Side-chain swaps in a nanobody designed against a bacterial BamD-like protein

The surface covered by the nanobody was a compact patch formed by neighbouring helices and the loops at their ends, where aliphatic side chains lay among exposed backbone groups and a few charges. It belonged to a bacterial outer membrane lipoprotein BamD-like domain-containing protein.

Target sequence: MFQNHIMISALVAFAVITDSVTSQNRIEAAESELVAAKQGYLDAIKNKSDLEAAAFKYAEVVMTSPVLAPMEKYPLALALYRQTLAINPDHKQAKDQSQLIIDIYAGLGKEPTDFDLSKIK

Starting nanobody sequence: QVQLVESGGGLVRTGGSLRLSCAASGSDVDIVAAKWYRQAPGLQREWIATIRHDGSTSYASSVEGRFTGSRENEETVYLYLNNLEPEDTAVYYCEVLLWSDLRQYWGQGTQVTVSS

Structure prediction before any mutation:
């Protein structure tokens, strides 16, 4: 009877289970970050606070999220950067990031897709 | 129903000062931000100042140090134009973004003319 083979098989199974849990934790953390940035944006509107900063922060979280596909993130992020620029037209990072998204759509032969920010709940 | 009224433009000599005002009227006219633009004959409209809900400001480099924006209350902002030069001659526009609908509203503009 090979006790060492049973132990080696259990260690491999434990490593696979641990990797699956770690991957699920990263997905949950990324989803939680999106929820928090969205809530910060909605709170800025509700409380009439710094909408420029909240819109920009939410756009940045959307753009860097590992759980959103590019065609999901670009319309939302662009709308948020444009809202930032509607308050502060001299916002350098929002200018640069909105132009990046526009250039991506141009490279695809497409116009940017509109996103209606009033639908965020 | 939202109306935006600019006032305070006029004719002044080089080195003079003016105060422009922008007043929103209607129901629920609390502003996110007010912006000032100007358009000289034959030129594109130029952003010159932002006044935010908390009174903080940003300026274009062309006017920084000479123009000052301030918020008087939730419905009214001012732009103080100091040390005016003939190249400041333009129609000055106010644009407000409202908390109620997050939409931008424009006034009809007020003429500023600076003589030498």
């Amino acid at each position: 009877m090979f006790q060492n083979h049973i132990m080696i098989s259990a260690l491999v199974a434990f490593a696979v289970i641990t990797d699956s849990v770690t991957s699920q934790n990263r997905i949950e953390a990324a989803e939680s970050e999106l929820v928090a940035a969205k809530q910060g944006y909605l709170d800025a509107i509700k409380n009439k606070s710094d909408l420029e900063a909240a819109a920009f922060k939410y756009a940045e979280v959307v753009m860097t999220s590992p759980v959103l596909a590019p065609m999901e993130k670009y319309p939302l992020a662009l709308a948020l950067y444009r809202q930032t620029l509607a308050i502060n037209p001299d916002h350098k990072q929002a200018k640069d990031q909105s132009q990046l998204i526009i250039d991506i759509y141009a490279g695809l032969g497409k116009e940017p897709t509109d996103f209606d920010l009033s639908k965020i709940k | 129903q939202v109306q935006l009224v600019e006032s305070g433009g006029g004719l002044v000599r080089t080195g003079g000062s003016l105060r422009l005002s922008c007043a929103a009227s209607g129901s629920d006219v609390d502003i996110v931000a007010a912006k000032w633009y100007r358009q000289a004959p034959g030129l594109q409209r130029e952003w010159i100042a932002t006044i935010r809900h908390d009174g903080s400001t940003s300026y274009a480099s062309s006017v920084e140090g000479r123009f000052t924006g301030s918020r008087e209350n939730e419905e009214t902002v001012y732009l103080y134009l100091n040390n005016l030069e003939p190249e400041d001659t333009a129609v000055y526009y106010c644009e407000v973004l409202l908390w109620s609908d997050l939409r931008q509203y424009w006034g009809q503009g007020t003429q500023v003319t600076v003589s030498s």

All structures and effects described here were predicted by computation, and none was checked by experiment. Residues are numbered sequentially along each chain, not by an antibody scheme.

In the starting model, the binder's Val32, Leu97, Trp99 and Leu102 together covered the target's Ile45, Leu51 and Ile87. At one target loop, binder His53 hydrogen-bonded to the backbone of Lys48. At the other, binder Lys35 and Thr50 bonded to the backbone of Ala86 and Ile87, respectively, while framework Trp47 rested on the target's Pro89 and Asp90. Salt bridges joined binder Asp30 to target Lys48 and binder Arg52 to target Glu52. Each step was made on the best design so far, called the current lead, and was judged against it. Swaps were carried forward only where stated.

Step 1 changed Thr50 to Leu in CDR2, and the predicted effect was strongly negative. Threonine had hydrogen-bonded to the backbone of target Ile87, whereas the variant could not be placed on the target with confidence. Leucine is bulkier and has no hydroxyl, so either crowding or the loss of that bond could have been responsible.

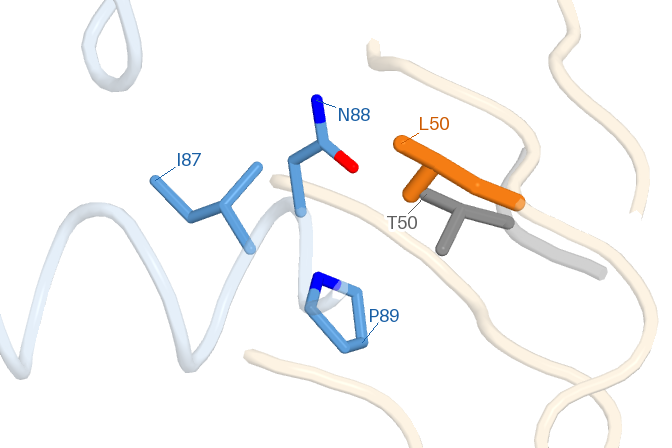
Binder Thr50 to Leu beside target Ile87, Asn88 and Pro89, with the old side chain in gray, the new one in orange and target residues in blue. Here and below, any dashes link polar atoms that lie close in one sampled model; only those that persist from model to model count as bonds in the text.

Step 2 combined Val32 to Leu in CDR1 with Tyr59 to Phe in CDR2. The pair had a positive predicted effect and was carried forward. Valine had touched target Leu51 and Ile87, leucine touched only Ile87, and position 59 made no lasting contact in either form. These contacts did not explain the gain, and neither swap could be credited alone.

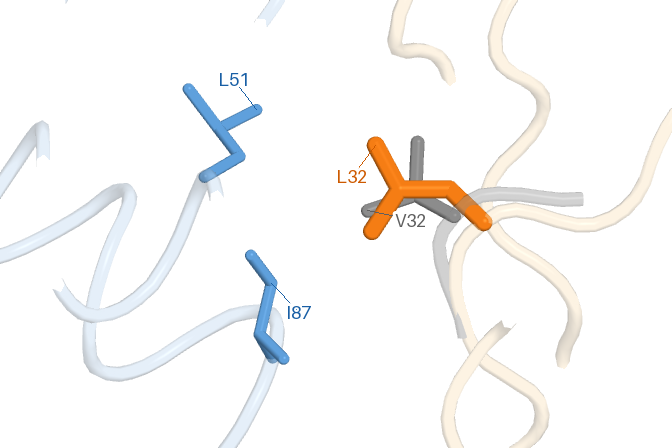
Binder Val32 to Leu, with target Leu51 and Ile87.

In step 3, the CDR3 swap Trp99 to Phe had a large negative predicted effect. The indole had lain against target Lys48 and Leu51, and no reliable binding arrangement emerged without it. Phenylalanine is also aromatic, but its single ring probably covered too little of the leucine and of the lysine's hydrocarbon stem.

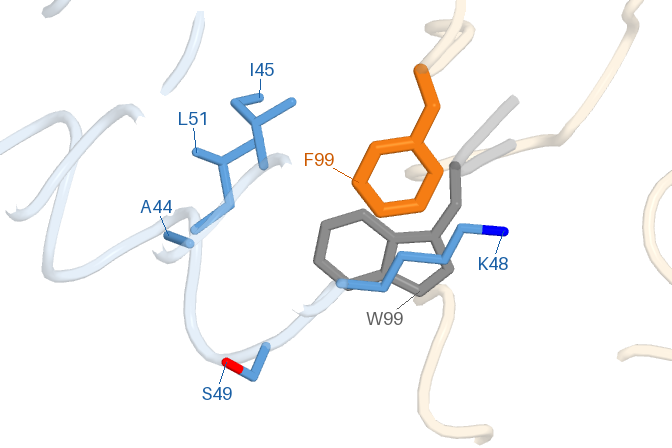
Binder Trp99 to Phe, with target Ile45, Lys48, Ser49 and Leu51.

Step 4 paired Leu32 to Gly with Trp99 to Gln, for a sharply negative predicted effect. Leucine had rested on target Ile87, and tryptophan on target Lys48 and Leu51. Neither replacement held a contact, and the nanobody sat differently on the target. Removing so much nonpolar surface from two binder loops plausibly left too little to hold the original orientation.

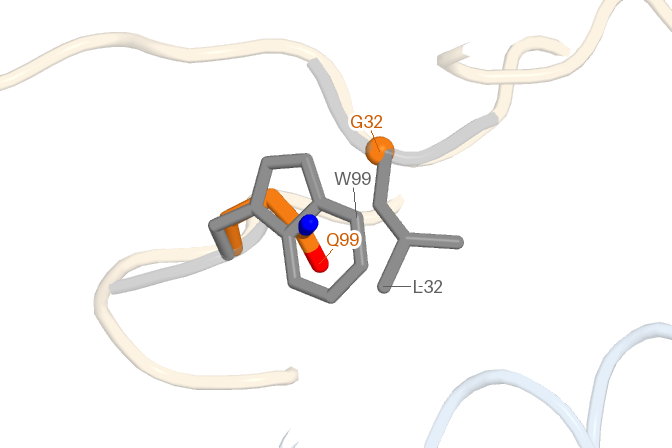
Binder Trp99 to Gln and Leu32 to Gly, with the old binder laid onto the new pose and no target residue near enough to draw.

For His53 to Leu in CDR2, step 5, the predicted effect was strongly negative. Histidine had leaned on target Ser49 and hydrogen-bonded to the backbone of both Lys48 and Ser49. The variant's position on the target was uncertain. An exposed loop backbone offers polar partners, which a leucine side chain would presumably have left unsatisfied.

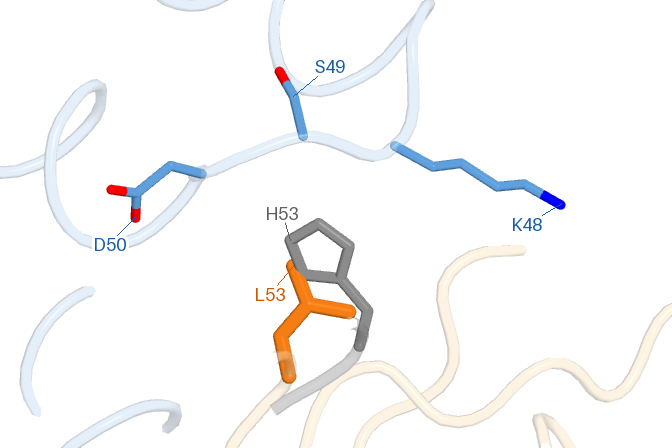
Binder His53 to Leu, next to target Lys48, Ser49 and Asp50.

Step 6 changed Leu97 to Met in CDR3. Its predicted effect was positive, and this variant became the current lead. Methionine kept leucine's contact with target Ile87 and also reached Ala86, while the binder's Leu32 and Leu102 both gained contact with target Leu51. The flexible, unbranched side chain may have let the surrounding nonpolar residues settle more closely.

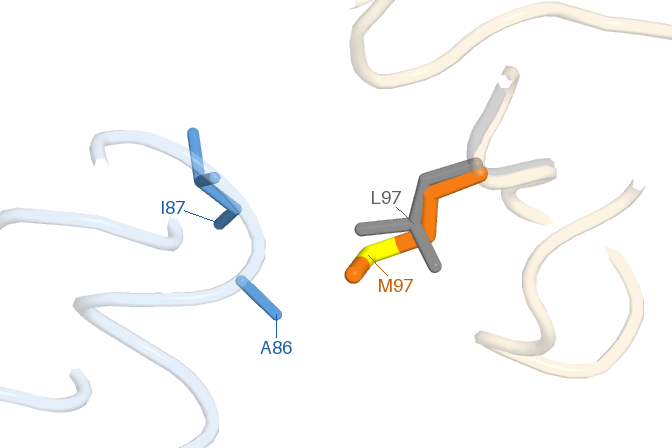
Binder Leu97 to Met, with target Ala86 and Ile87.

Step 7 joined Lys35 to Gly in CDR1 with Leu102 to Ile in CDR3, and the predicted effect was negative. Glycine gave up lysine's hydrogen bond to the backbone of target Ala86 and its contacts with Ala86 and Pro89. Isoleucine stayed on target Ile45 but exchanged Leu51 for Leu117. Nearby, binder Arg52 lost its salt bridge and took over Thr50's bond to target Ile87, and binder Trp47 left target Asp90. The cost of this rearrangement could not be assigned to either swap.

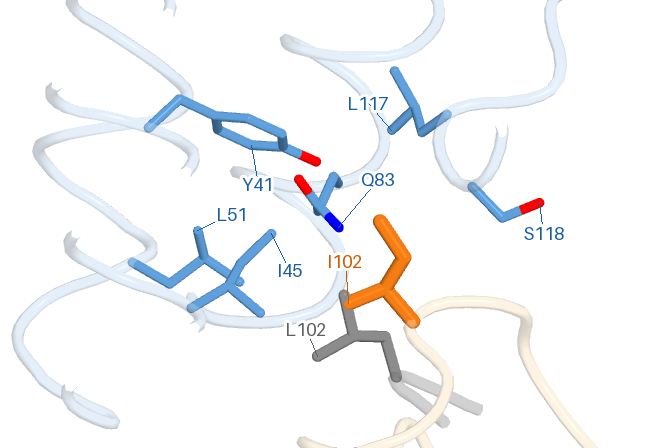
Binder Leu102 to Ile, among target residues including Ile45, Leu51 and Leu117.

A large negative predicted effect followed Glu95 to Leu in CDR3, step 8. The glutamate had only grazed target Ala86, yet the variant had no dependable placement. So slight a contact did not explain the result, although the acid might have supported the nanobody's own structure.

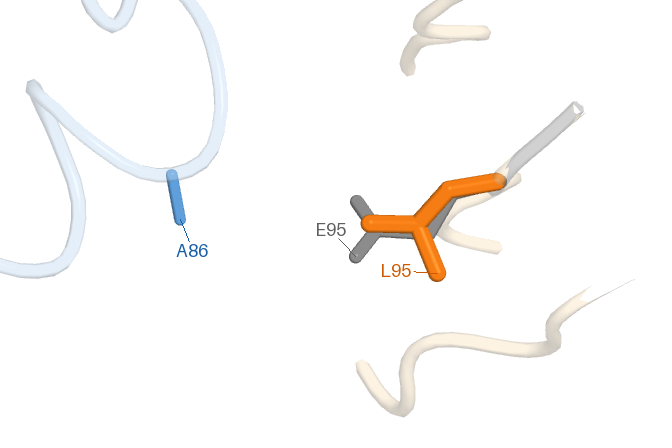
Binder Glu95 to Leu near target Ala86, with the variant laid onto the earlier design's pose.

Step 9, Trp99 to Tyr, was predicted to have a negative effect. Tyrosine stayed against target Lys48 and hydrogen-bonded to the backbone of Lys48 and Ser49, but it lost the contacts that tryptophan had made with Ile45 and Leu51. Binder His53 also lost its bond to target Lys48 while gaining contact with Asp50. The new polar bonds apparently did not make up for the reduced nonpolar coverage.

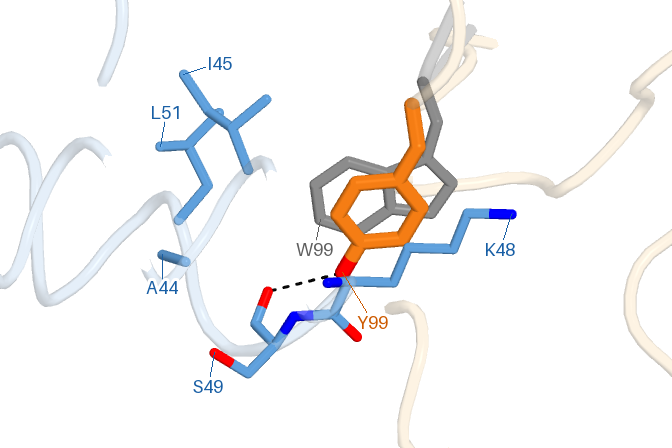
Binder Trp99 to Tyr, with target Ile45, Lys48, Ser49 and Leu51.

Step 10 brought together Asp28 to Ser in CDR1 and Gln104 to Glu in CDR3. The predicted effect was roughly neutral, and the current lead was retained. Position 28 had no persistent target contact before or after, and position 104 merely brushed target Ala86 in both forms. Both charge changes were probably too peripheral to matter much.

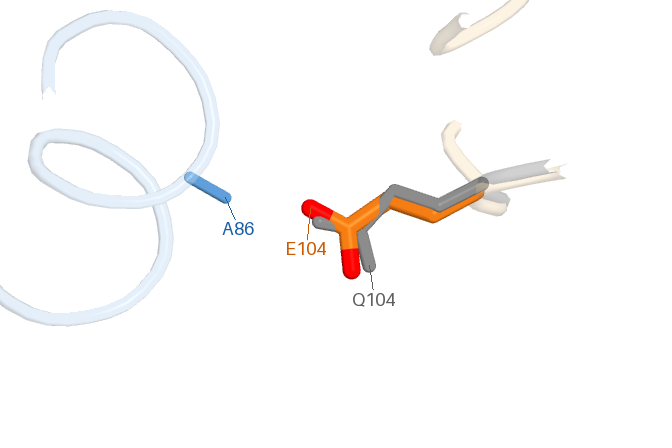
Binder Gln104 to Glu, near target Ala86.

With Gln104 to Arg in step 11, the prediction was essentially unchanged, and the swap was not kept. Arginine made fuller contact with target Ala86 than glutamine had, without evident benefit. Together with the preceding step, this suggested that position 104 had little preference for either charge.

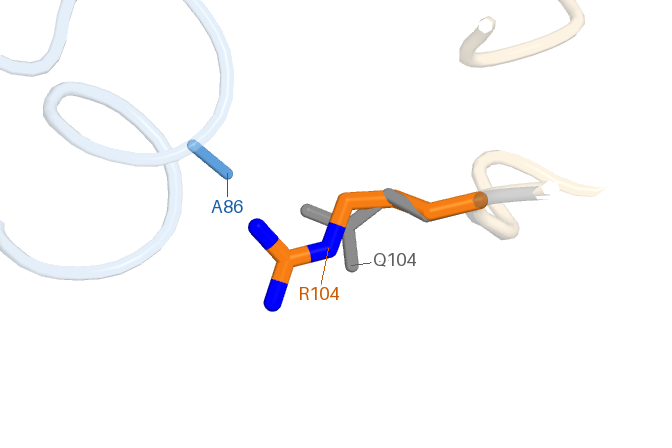
Binder Gln104 to Arg, near target Ala86.

Step 12 combined the reversion Met97 to Leu with Leu102 to Gln, and the predicted effect was strongly negative. Leu97 only skimmed target Ala86 and Ile87, and Gln102 kept target Ile45 but lost Leu51. Binder Leu32 also left that leucine, and the binder's Thr50 and His53 lost backbone bonds, although its Arg52 gained bonds to target Ile87 and Asn88. Undoing an earlier gain while putting an amide on a nonpolar patch probably loosened the whole cluster.

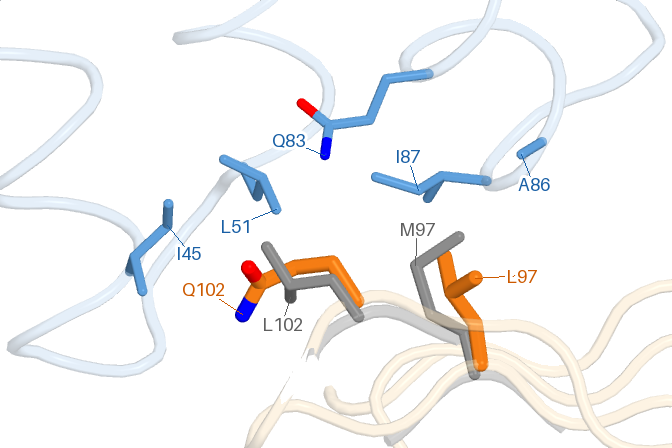
Binder Leu102 to Gln and Met97 to Leu, with target Ile45, Leu51, Gln83, Ala86 and Ile87.

In step 13, His53 to Tyr and Trp99 to Ile together gave a large negative predicted effect. Histidine had bonded to the backbone of target Lys48 and touched Ser49, while tryptophan had spanned target Ile45, Lys48 and Leu51. No well-defined complex was obtained. Both swaps altered residues facing the same target loop, and their contributions could not be separated.

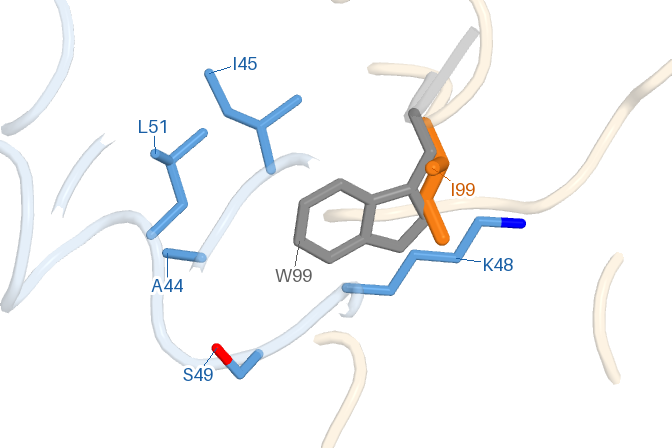
Binder Trp99 to Ile near target Ile45, Lys48 and Leu51, with the variant laid onto the earlier design's pose.

Step 14 changed Lys35 to Arg, with a severely negative predicted effect. Lysine had bonded to the backbone of target Ala86 and lain against Ala86 and Pro89, whereas the arginine variant could not be positioned reliably. Because the charge was preserved, the size or shape of the broad guanidinium group was the likelier problem.

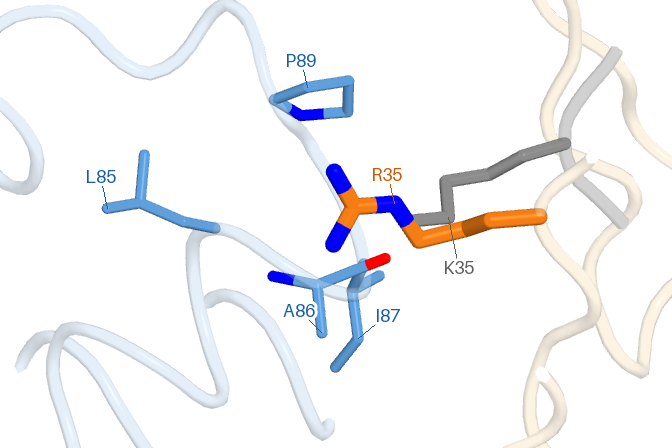
Binder Lys35 to Arg, with target Leu85, Ala86, Ile87 and Pro89.

Step 15 changed Lys35 to Val, and a positive predicted effect made this variant the current lead. Valine gave up the bond and contact with target Ala86, kept Pro89 and gained Ile87. Binder Met97 also lost its contact with target Ala86, so that contact was evidently dispensable here. A compact nonpolar side chain seemed to suit the isoleucine and proline better than a long charged one, perhaps because it avoided the cost of partly burying a charge.

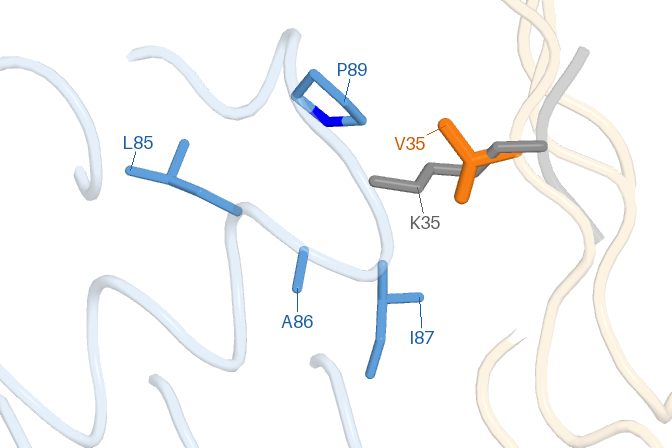
Binder Lys35 to Val, with target Leu85, Ala86, Ile87 and Pro89.

The predicted effect of Leu102 to Ser, step 16, was strongly negative. Leucine had bridged target Ile45 and Leu51, and with serine the binding arrangement became uncertain. A short polar side chain could probably neither reach nor shield those aliphatic residues, a reading consistent with the variant that carried glutamine here.

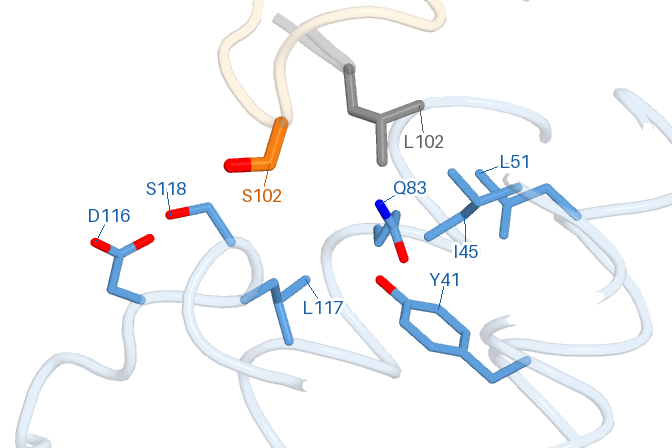
Binder Leu102 to Ser, among target residues including Tyr41, Ile45, Leu51 and Leu117.

Step 17 paired Val35 to Leu with Gln104 to Phe, giving a negative predicted effect. Leucine retained target Pro89 but lost valine's contact with Ile87, while phenylalanine settled onto target Ala86, which glutamine had hardly reached. Valine's shorter, branched shape may have fitted better, although the phenylalanine could also have been responsible.

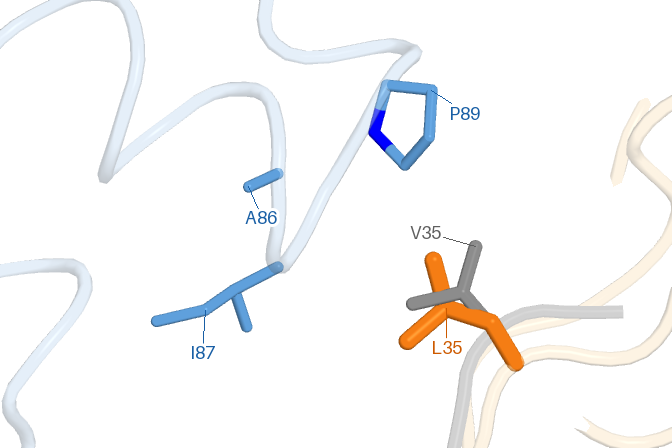
Binder Val35 to Leu, with target Ala86, Ile87 and Pro89.

Step 18 repeated Trp99 to Phe, now alongside Met97 and Val35, and the predicted effect was negative. Tryptophan had covered target Lys48, Ser49 and Leu51, of which phenylalanine reached only Lys48. The penalty was smaller than in step 3, possibly because the rest of the interface now compensated better for the smaller ring.

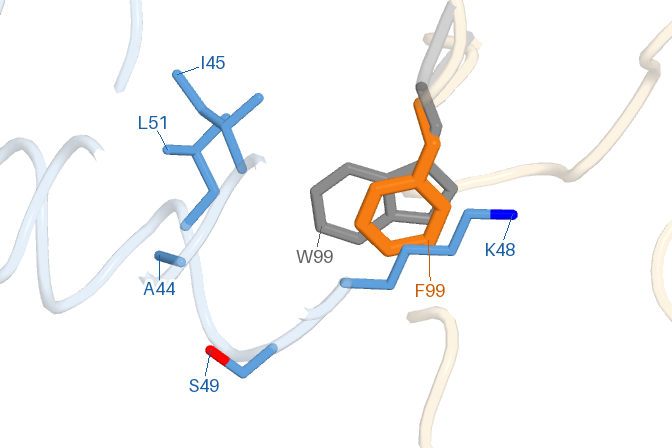
Binder Trp99 to Phe, beside target Ala44, Ile45, Lys48, Ser49 and Leu51.

In step 19, Leu32 to Phe produced a large negative predicted effect. Leucine had nestled against target Leu51 and Ile87, and the variant yielded no trustworthy placement. A site that had accepted valine and leucine may have been too tight for a rigid aromatic ring.

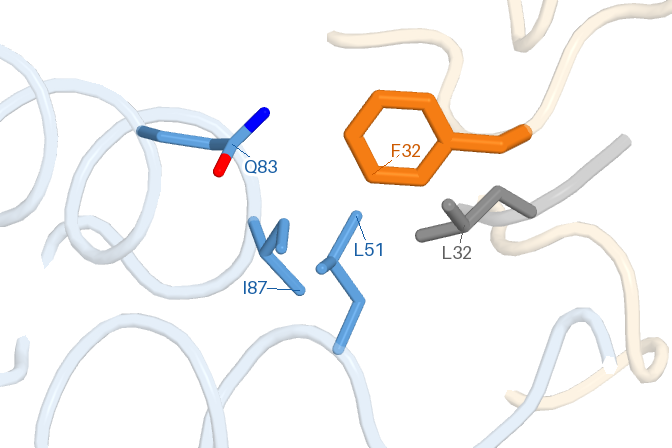
Binder Leu32 to Phe, with target Leu51, Gln83 and Ile87.

The best design overall was the one from step 15, carrying Val32 to Leu, Lys35 to Val, Tyr59 to Phe and Leu97 to Met. Relative to the start, their combined predicted effect was strongly positive, and the interface was modelled with confidence.

Final nanobody sequence: QVQLVESGGGLVRTGGSLRLSCAASGSDVDILAAVWYRQAPGLQREWIATIRHDGSTSFASSVEGRFTGSRENEETVYLYLNNLEPEDTAVYYCEVMLWSDLRQYWGQGTQVTVSS

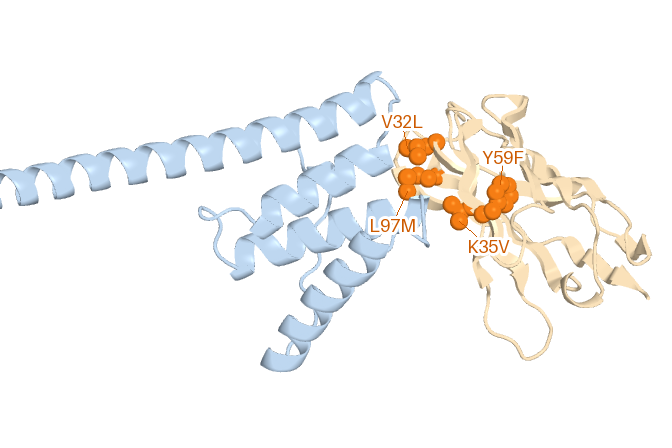
The whole final complex, with the target in pale blue, the binder in pale orange and the side chains that differ from the start as orange spheres.

Against this target, the predictions favored a closely fitted nonpolar cover over its Ile45, Leu51, Ile87 and Pro89. On the binder, that meant a medium aliphatic residue at 32, a compact valine at 35, a flexible methionine at 97 and leucine at 102. Position 99 called for the broad ring of tryptophan against target Lys48 and Leu51, which neither phenylalanine nor tyrosine matched. Around this core, the predictions favored Thr50 and His53 as the binder's hydrogen-bonding partners for the target backbone. The salt bridges of binder Asp30 and Arg52 and the contacts of its Trp47 were present in the best design, though those residues were never varied.

The changes to avoid in the binder, by the same predictions, were extra bulk such as phenylalanine at 32 or arginine at 35, smaller residues at 99, polar residues at 102, and leucine in place of Thr50, His53 or Glu95. Charge changes at the peripheral positions 28 and 104 offered no predicted gain.